The target is aminopyrimidine aminohydrolase from Pseudomonadota.

Target sequence: MTTRSDWNAWAASRESARITDWLREISEPDWSATVNHPLFDALAEGRLVGGDFAAYMVQDYGFVDPFTALIGHAIGHAPSMADRVVLGQFMGMLTSDENSTFQRTFDAFEVPASLREAPDYLPQTLAFRELLHDTGQGGDYAEILTVLVVTEWVYLEWALRVTRVDGLHPLMGEWIDLHDNPAFQEFVAWLRQRLDEEAAALDDTAFARMAERFRDTVAKERAFHDAVQPR

Starting nanobody binder, numbered sequentially along the chain: QVQLVESGGGLVQAGGSLRLSCTASGRTSGLNYVAWFRQAPGKEREFLATVEWDDGSTYYMDSVKGRFTISRDKGKNTVYLQMDSLKPEDTAVYYCTAAEFRFSAESYWGQGTQVTVSS

Modelled complex:
Amino acid sequence: MTTRSDWNAWAASRESARITDWLREISEPDWSATVNHPLFDALAEGRLVGGDFAAYMVQDYGFVDPFTALIGHAIGHAPSMADRVVLGQFMGMLTSDENSTFQRTFDAFEVPASLREAPDYLPQTLAFRELLHDTGQGGDYAEILTVLVVTEWVYLEWALRVTRVDGLHPLMGEWIDLHDNPAFQEFVAWLRQRLDEEAAALDDTAFARMAERFRDTVAKERAFHDAVQPR
Amino acid sequence: QVQLVESGGGLVQAGGSLRLSCTASGRTSGLNYVAWFRQAPGKEREFLATVEWDDGSTYYMDSVKGRFTISRDKGKNTVYLQMDSLKPEDTAVYYCTAAEFRFSAESYWGQGTQVTVSS
């Protein structure tokens, strides 16, 4: 029994089967646990107090540097200029508006410069940083897309799911807005289509590695959010 | 404040064509990102196509590529979705959306227009 045969069996009963839908399904329960994580409900419902939001954002900012490098590897290994255009536009947002949201959050909640420059990263933060780094160093476009599909699609799904209270702190609202806007929805749709296409061309060994990396990335997303959740 | 109004939906037989329009009003200056989405009952909202307002470049999802054409008329502040070779699977509420720039945190959505494709 092979990972490819499991996909083929799953797809056989479906009219319009997508590899990324299958990857999400085989990543349960970690997928649903991440998308439905109580941290995101607390954020949207105004129950995540400012110090807890800032602590979460300090840890999450720890991904920006290695994630930015991972996008750079994606651009460098992309098979076409069309892919590079899409990835480059996302890089532009990541290094401008998203980075600005972090800096303004740190200012608004008075995060000390020492913590901004040398955060005390959780073990789960370090593990996810290692995944991002190692994936980029591997230089395999399908593996890079696999991680990107997980990170962005999980964030899209929770951002679309939550319901905001009136009067939510503007920076908390902005964090949701960065992950539910139409261009971000387009970007996730593009990532999924590109991974569906790249995955269809993989040999059985590479296909199994892709599926395992997808599941591992989802598990690490869950572990991170469990660890940063306020007590 | 920006308002988007879709029109041109309706009932059509499989193989037929429809042209959807989305007209923007209010403070529309500088809207550069424009896209069409759809949502069938019980399904997730689906991105279909986008056009860059300034240079007219387009992108399409594979599900509609070759059958749908997005275009814009800058003079009328209007975006179109020409839908050809329609299938029953295209039955959905169609939404247009716009934002000042790609990935803008602030975005605007129309109320949607129903498209129904009968077999």
């Amino acid at each position: 029994m092979t990972t490819r045969s499991d996909w083929n069996a799953w797809a056989a009963s479906r009219e319009s089967a997508r590899i990324t839908d299958w990857l999400r399904e085989i990543s349960e329960p970690d997928w649903s646990a991440t998308v439905n994580h109580p941290l995101f409900d607390a954020l949207a419902e105004g129950r995540l107090v400012g110090g807890d939001f800032a602590a979460y954002m300090v840890q999450d900012y720890g991904f920006v540097d290695p994630f930015t490098a991972l996008i750079g590897h994606a651009i460098g290994h992309a098979p076409s200029m069309a892919d590079r255009v899409v990835l480059g536009q996302f890089m532009g947002m990541l290094t401008s508006d998203e980075n600005s949201t972090f800096q303004r959050t740190f200012d608004a909640f008075e995060v000390p410069a020492s913590l901004r420059e040398a955060p005390d990263y959780l073990p789960q933060t370090l593990a996810f940083r290692e995944l991002l780094h190692d994936t980029g160093q591997g230089g395999d476009y399908a593996e890079i897309l696999t991680v990107l599909v997980v990170t962005e699609w999980v964030y899209l799904e929770w951002a679309l799911r939550v319901t905001r209270v009136d009067g939510l702190h503007p920076l908390m609202g902005e964090w949701i807005d960065l992950h539910d806007n139409p261009a971000f929805q387009e970007f996730v749709a593009w990532l999924r289509q590109r991974l569906d296409e790249e995955a269809a061309a993989l040999d059985d060994t590479a296909f199994a590695r892709m599926a395992e990396r997808f599941r591992d990335t989802v598990a690490k997303e869950r572990a991170f959010h469990d660890a940063v959740q306020p007590r | 404040q920006v308002q988007l109004v879709e029109s041109g939906g309706g009932l059509v037989q499989a193989g037929g064509s429809l042209r959807l329009s989305c007209t923007a009003s209010g403070r529309t200056s500088g809207l550069n990102y424009v896209a069409w989405f759809r949502q069938a009952p019980g399904k997730e909202r689906e991105f279909l196509a986008t056009v860059e307002w300034d240079d007219g470049s387009t992108y399409y999802m594979d599900s509609v590529k070759g059958r749908f054409t997005i275009s814009r008329d800058k003079g009328k502040n209007t975006v179109y979705l020409q839908m050809d070779s329609l299938k029953p699977e295209d039955t959905a509420v169609y939404y247009c959306t716009a934002a000042e720039f790609r990935f803008s945190a602030e975005s605007y959505w129309g109320q949607g227009t129903q498209v129904t494709v009968s077999s």

All structures and binding outcomes described here come from computational prediction, not from measurement.

## Mutant 1: F103T

In the starting binder, F103 of CDR3 rests against target residues Q89, F90, M93, A183, F184 and F187. With F103T, predicted binding is much weaker, and the binder cannot be placed reliably. A small, polar threonine probably cannot fill this largely hydrophobic pocket. The starting binder remains the working design.

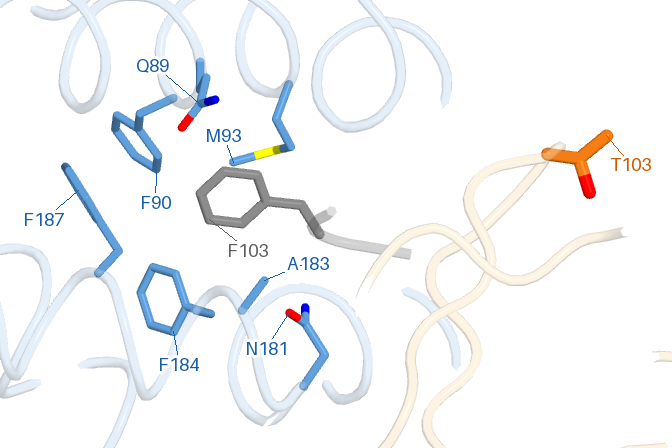
F103T near target Q89, F90, M93 and F187, with the old side chain in gray, the new one in orange and target residues in blue. These views use one predicted model apiece and draw its polar contacts as dashes; the description keeps to bonds found in a majority of the models.

## Mutant 2: G30S and S57F

Neither G30 in CDR1 nor S57 in CDR2 makes a consistent contact with the target. The double mutant is a better predicted binder and becomes the working design. S30 stays out of contact, while F57 lies against target V85 and V86. Covering these valines with a nonpolar ring plausibly explains the gain, although neither change is tested alone.

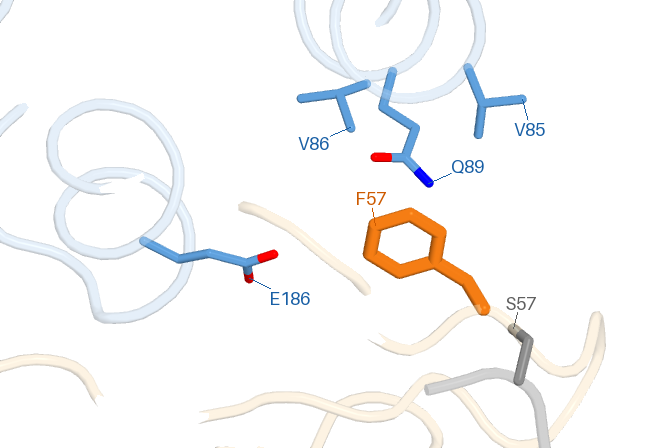
S57F with target V85, V86, Q89 and E186.

## Mutant 3: S107Y

Binder S107, in CDR3, touches target P182. S107Y is predicted to impair binding and is set aside. The tyrosine meets target A183 instead, and binder Y33 loses its packing with target P182 and A183. Despite some new contacts elsewhere, the larger ring may unsettle its neighbors in this background.

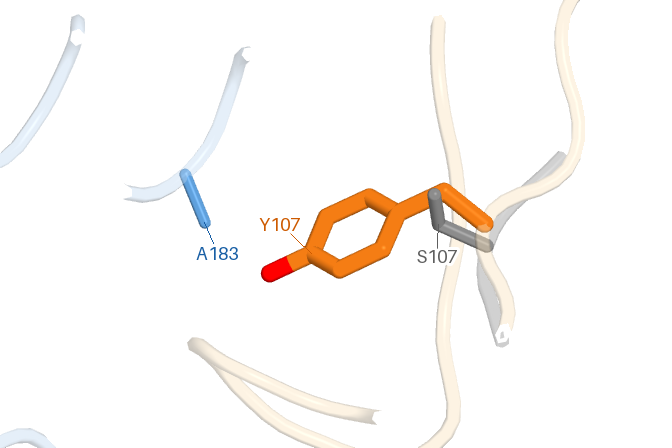
S107Y beside target A183.

## Mutant 4: Y59L, T97I and R102P

Y59 in CDR2 lies against target W190 and hydrogen-bonds to Q193. In CDR3, T97 touches target P182, while R102 hydrogen-bonds to target Q89 and forms a salt bridge with E186. Together the changes give a far poorer predicted binder and are discarded. No dependable complex emerges. Proline removes the salt bridge and may distort the loop, but the other changes could also contribute.

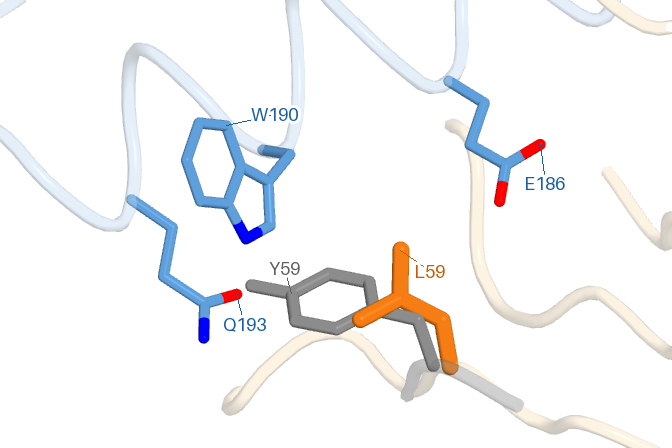
Y59L with target E186, W190 and Q193.

## Mutant 5: F101Y and S107F

Both changes fall in CDR3, where F101 grazes target D97 and S107 contacts target P182. Predicted binding is much weaker, so neither is kept. Y101 still only grazes D97, and F107 reaches target P182 and A183. Binder Y33 again loses its packing with those residues, which may reflect crowding, though the contacts hardly explain so large a drop.

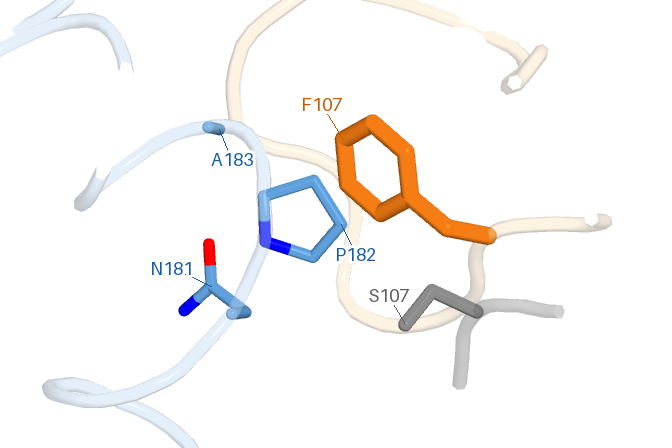
S107F among target N181, P182 and A183.

## Mutant 6: E52L

E52 in CDR2 hydrogen-bonds to target Q89. The E52L mutant is a poorer predicted binder, and the working design stands. Leucine cannot form that bond and finds no lasting contact in its place, a loss that seems to go uncompensated here.

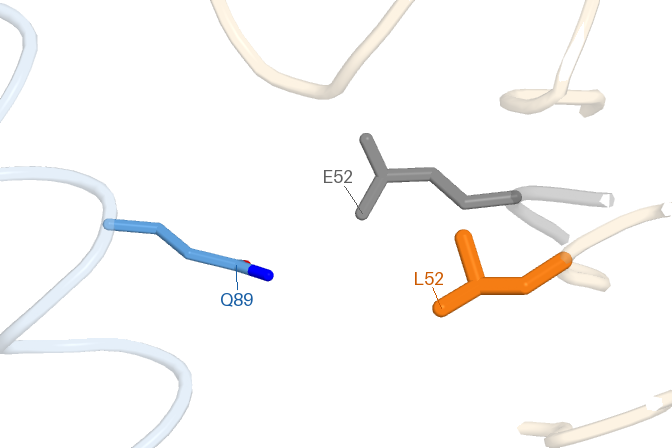
E52L near target Q89.

## Mutant 7: Y33F, T50L and F57Y

Y33 in CDR1 sits against target P182 and A183, hydrogen-bonding to the P182 backbone and to E186. In CDR2, T50 touches target E186, and F57 covers target V85 and V86. The combination is predicted to impair binding severely and is dropped. The binder's position becomes uncertain. Removing the hydroxyls at binder positions 33 and 50 probably deprives the target's glutamate of polar partners, although F57Y may share the cost.

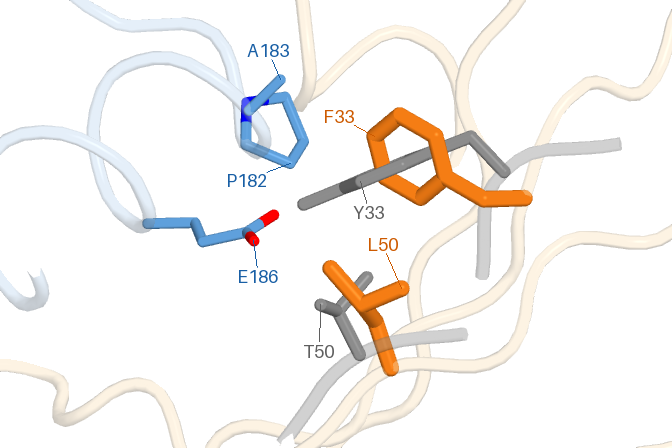
Y33F and T50L around target P182, A183 and E186.

## Mutant 8: E52L and F101R

This mutant replaces binder E52, which hydrogen-bonds to target Q89, and binder F101, which brushes target D97. Predicted binding is far weaker, and the pair is not retained. L52 only skims Q89, while R101 forms a salt bridge with D97. The drop exceeds that for E52L alone, implicating the arginine despite its charge pairing. The phenylalanine may help support the CDR3 conformation.

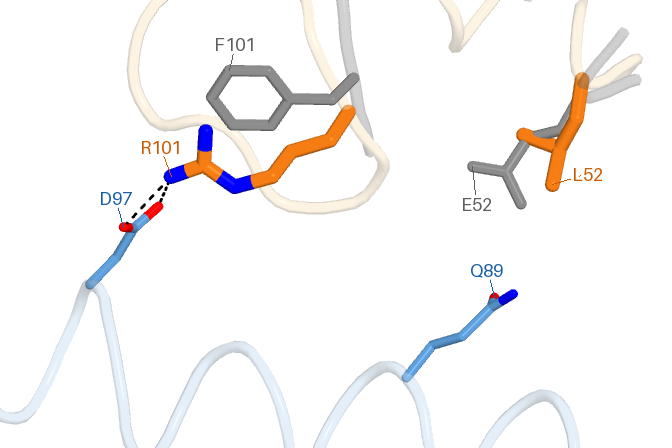
F101R and E52L with target D97 and Q89.

## Mutant 9: S104W

S104 in CDR3 makes only a glancing contact with target N181. S104W yields a much poorer predicted binder, leaving the working design unchanged. The prediction settles on no reliable arrangement, perhaps because tryptophan is too bulky for this spot beside binder F103.

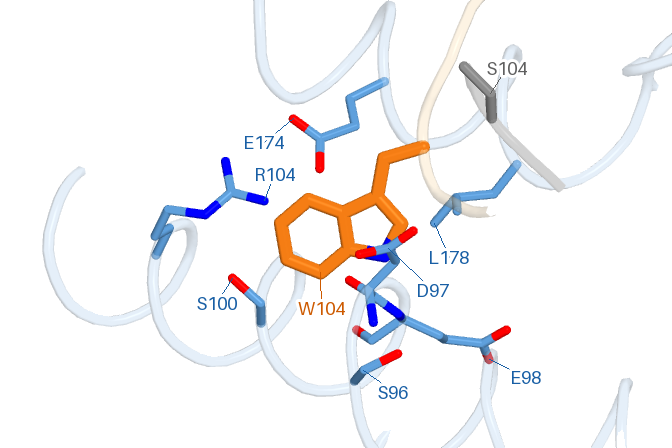
S104W near target S96, D97, E98, S100, E174 and L178.

## Mutant 10: R102I and F103I

Binder R102 engages target Q89 and E186, and binder F103 occupies the pocket around target F90, M93 and F187. Replacing both is predicted to impair binding greatly, so both original residues stay. No credible complex is obtained. Isoleucine supplies neither a positive charge nor a flat aromatic surface, and either loss could account for the result.

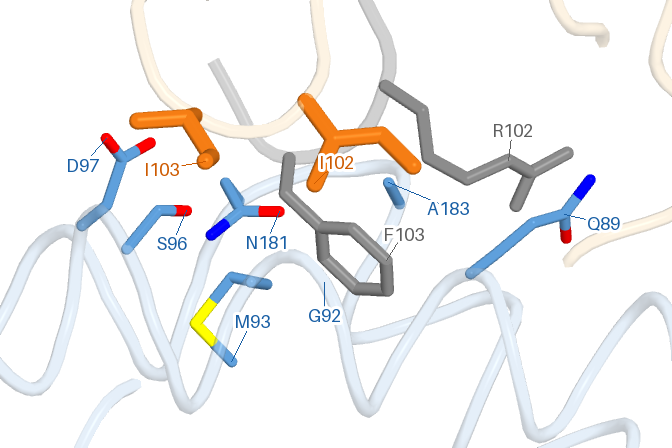
F103I and R102I near target Q89, M93, D97 and A183.

## Mutant 11: E52L, Y59F and S107Y

Binder E52 hydrogen-bonds to target Q89, binder Y59 contacts target W190 and Q193, and binder S107 touches target P182. Predicted binding is stronger, and this mutant becomes the working design.

Y107 now hydrogen-bonds to target N181 and lies along N181, P182 and A183. F59 rests against target W190 and Q193 without the hydrogen bond, and L52 just brushes target Q89. Binder T50 also gains a hydrogen bond to target E186, and binder F57 reaches target A82. Because E52L and S107Y were each unfavorable alone, the gain seems to depend on the combination, perhaps through a small adjustment in fit.

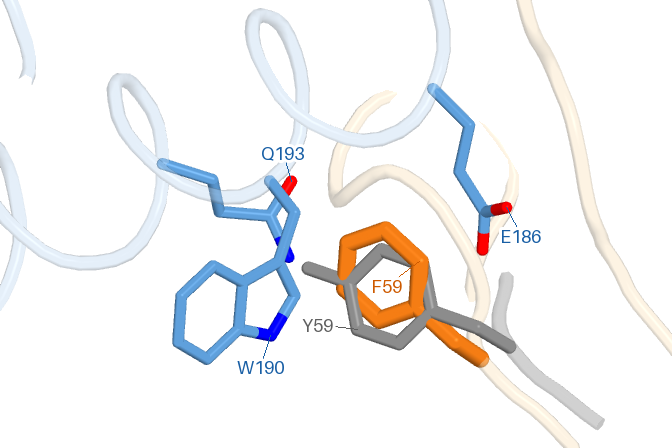
Y59F with target E186, W190 and Q193.

## Mutant 12: F103L

In the working design, binder F103 contacts target Q89, F90, M93, A183 and F187. The F103L mutant is a far poorer predicted binder and is not kept. Its placement on the target is unreliable. Since leucine is also nonpolar, the pocket probably needs the size and shape of the ring as well as its hydrophobicity.

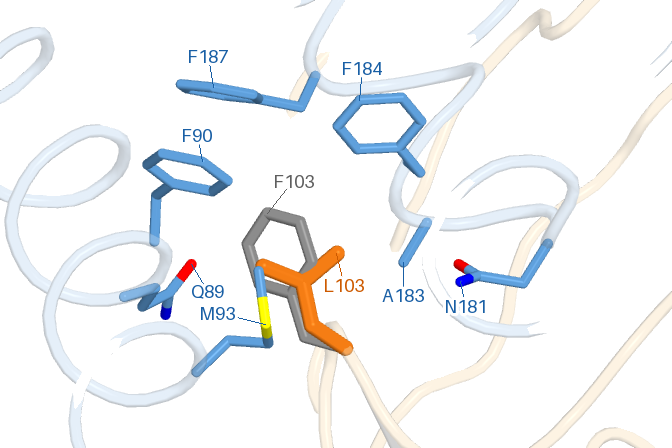
F103L among target Q89, F90, M93, A183 and F187.

## Mutant 13: L52Q and F103N

Binder L52 lightly touches target Q89, while binder F103 fills the hydrophobic pocket. With these changes, predicted binding is much weaker, and the working design is retained. No trustworthy complex results. A small, polar asparagine in the pocket is the likely cause, given the other replacements of F103, though L52Q is not assessed separately.

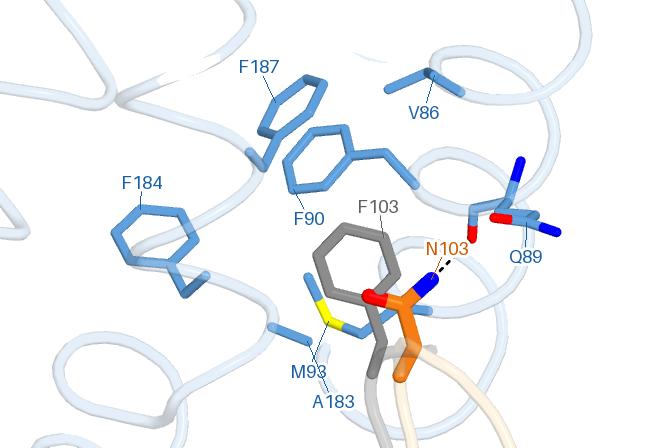
F103N among target Q89, F90, M93, F184 and F187.

## Mutant 14: T50L

Binder T50 now both touches target E186 and hydrogen-bonds to it. T50L is predicted to impair binding sharply, so threonine stays. The binder no longer has a well-defined position. Leucine probably crowds the carboxylate while offering it no hydrogen bond, and this change alone might have sufficed for the result in mutant 7.

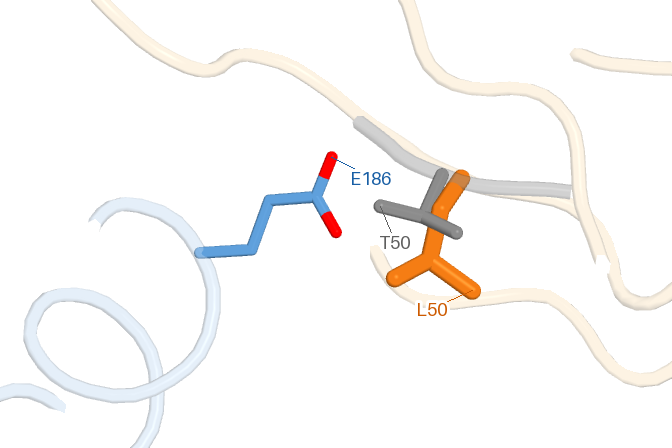
T50L beside target E186.

## Mutant 15: F59Y and A105S

Binder F59 lies against target W190 and Q193, and A105 in CDR3 grazes target D97. Predicted binding is essentially unchanged, and the working design stays as it is. Y59 regains its hydrogen bond to target Q193 as binder D62 loses one to the same residue, while S105 remains marginal. The exchange may cancel out, suggesting that either aromatic ring suits position 59.

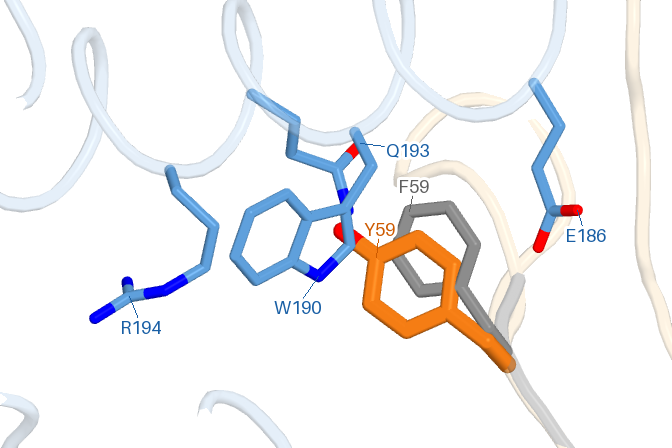
F59Y with target E186, W190, Q193 and R194.

## Mutant 16: W53S

W53 in CDR2 has no persistent contact with the target. W53S is predicted to improve binding and is carried into the working design. Serine makes no regular contact either, so the interface does not explain the gain. An indirect effect on the loop is possible.

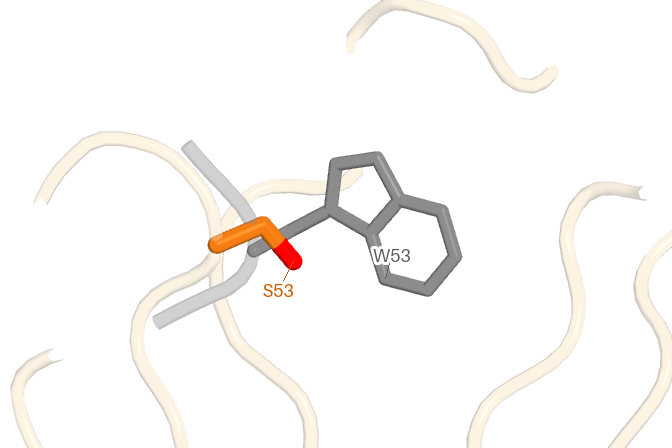
W53S, with no target residue near enough to be drawn.

## Mutant 17: Y33I

Binder Y33 lies against target A183 and E186 and hydrogen-bonds to E186. Y33I makes a much poorer predicted binder and is discarded. I33 loses regular contact with the target, the binder shifts, and its Y107 no longer hydrogen-bonds to target N181. The tyrosine's reach and hydroxyl probably help hold the binder in register.

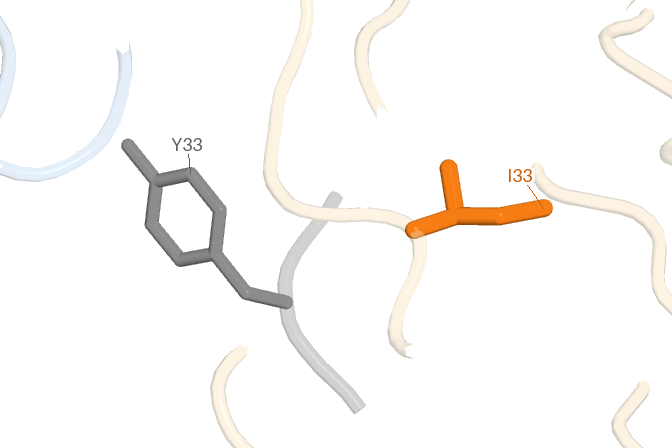
Y33I, with no target residue within drawing range.

## Final design

The best design is mutant 16, which carries G30S, E52L, W53S, S57F, Y59F and S107Y. It is a far better predicted binder than the starting nanobody, and its interface is modelled with confidence.

Final sequence: QVQLVESGGGLVQAGGSLRLSCTASGRTSSLNYVAWFRQAPGKEREFLATVLSDDGFTFYMDSVKGRFTISRDKGKNTVYLQMDSLKPEDTAVYYCTAAEFRFSAEYYWGQGTQVTVSS

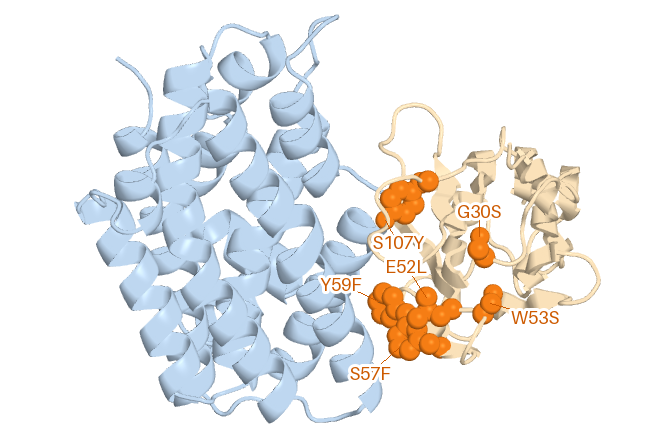
The final complex, with the target in pale blue, the binder in pale orange and side chains that differ from the start as orange spheres.

## What the predictions favor

The predictions favor phenylalanine at binder position 103, in the pocket formed by target Q89, F90, M93, A183 and F187. Beside it, target E186 appears to need polar partners: tyrosine at binder position 33, a small threonine at 50 and probably arginine at 102, which also bonds to target Q89.

Around this core, aromatic rings suit binder position 57, over target A82, V85 and V86, and position 59, against target W190 and Q193. Binder Y107 fits along target N181 to A183, but is favored only in combination with other changes. The framework also contributes, although these positions were never varied: binder F37 and W109 meet target P182, F47 and M61 meet target A189, and D62 and the Y60 backbone bond to target Q193. Serine is favored over tryptophan at binder position 53, outside the contact surface.

The predictions argue against smaller or polar residues at binder position 103, aliphatic replacements at 33 or 50, a bulky side chain at 104, and arginine at 101, even though it pairs with target D97.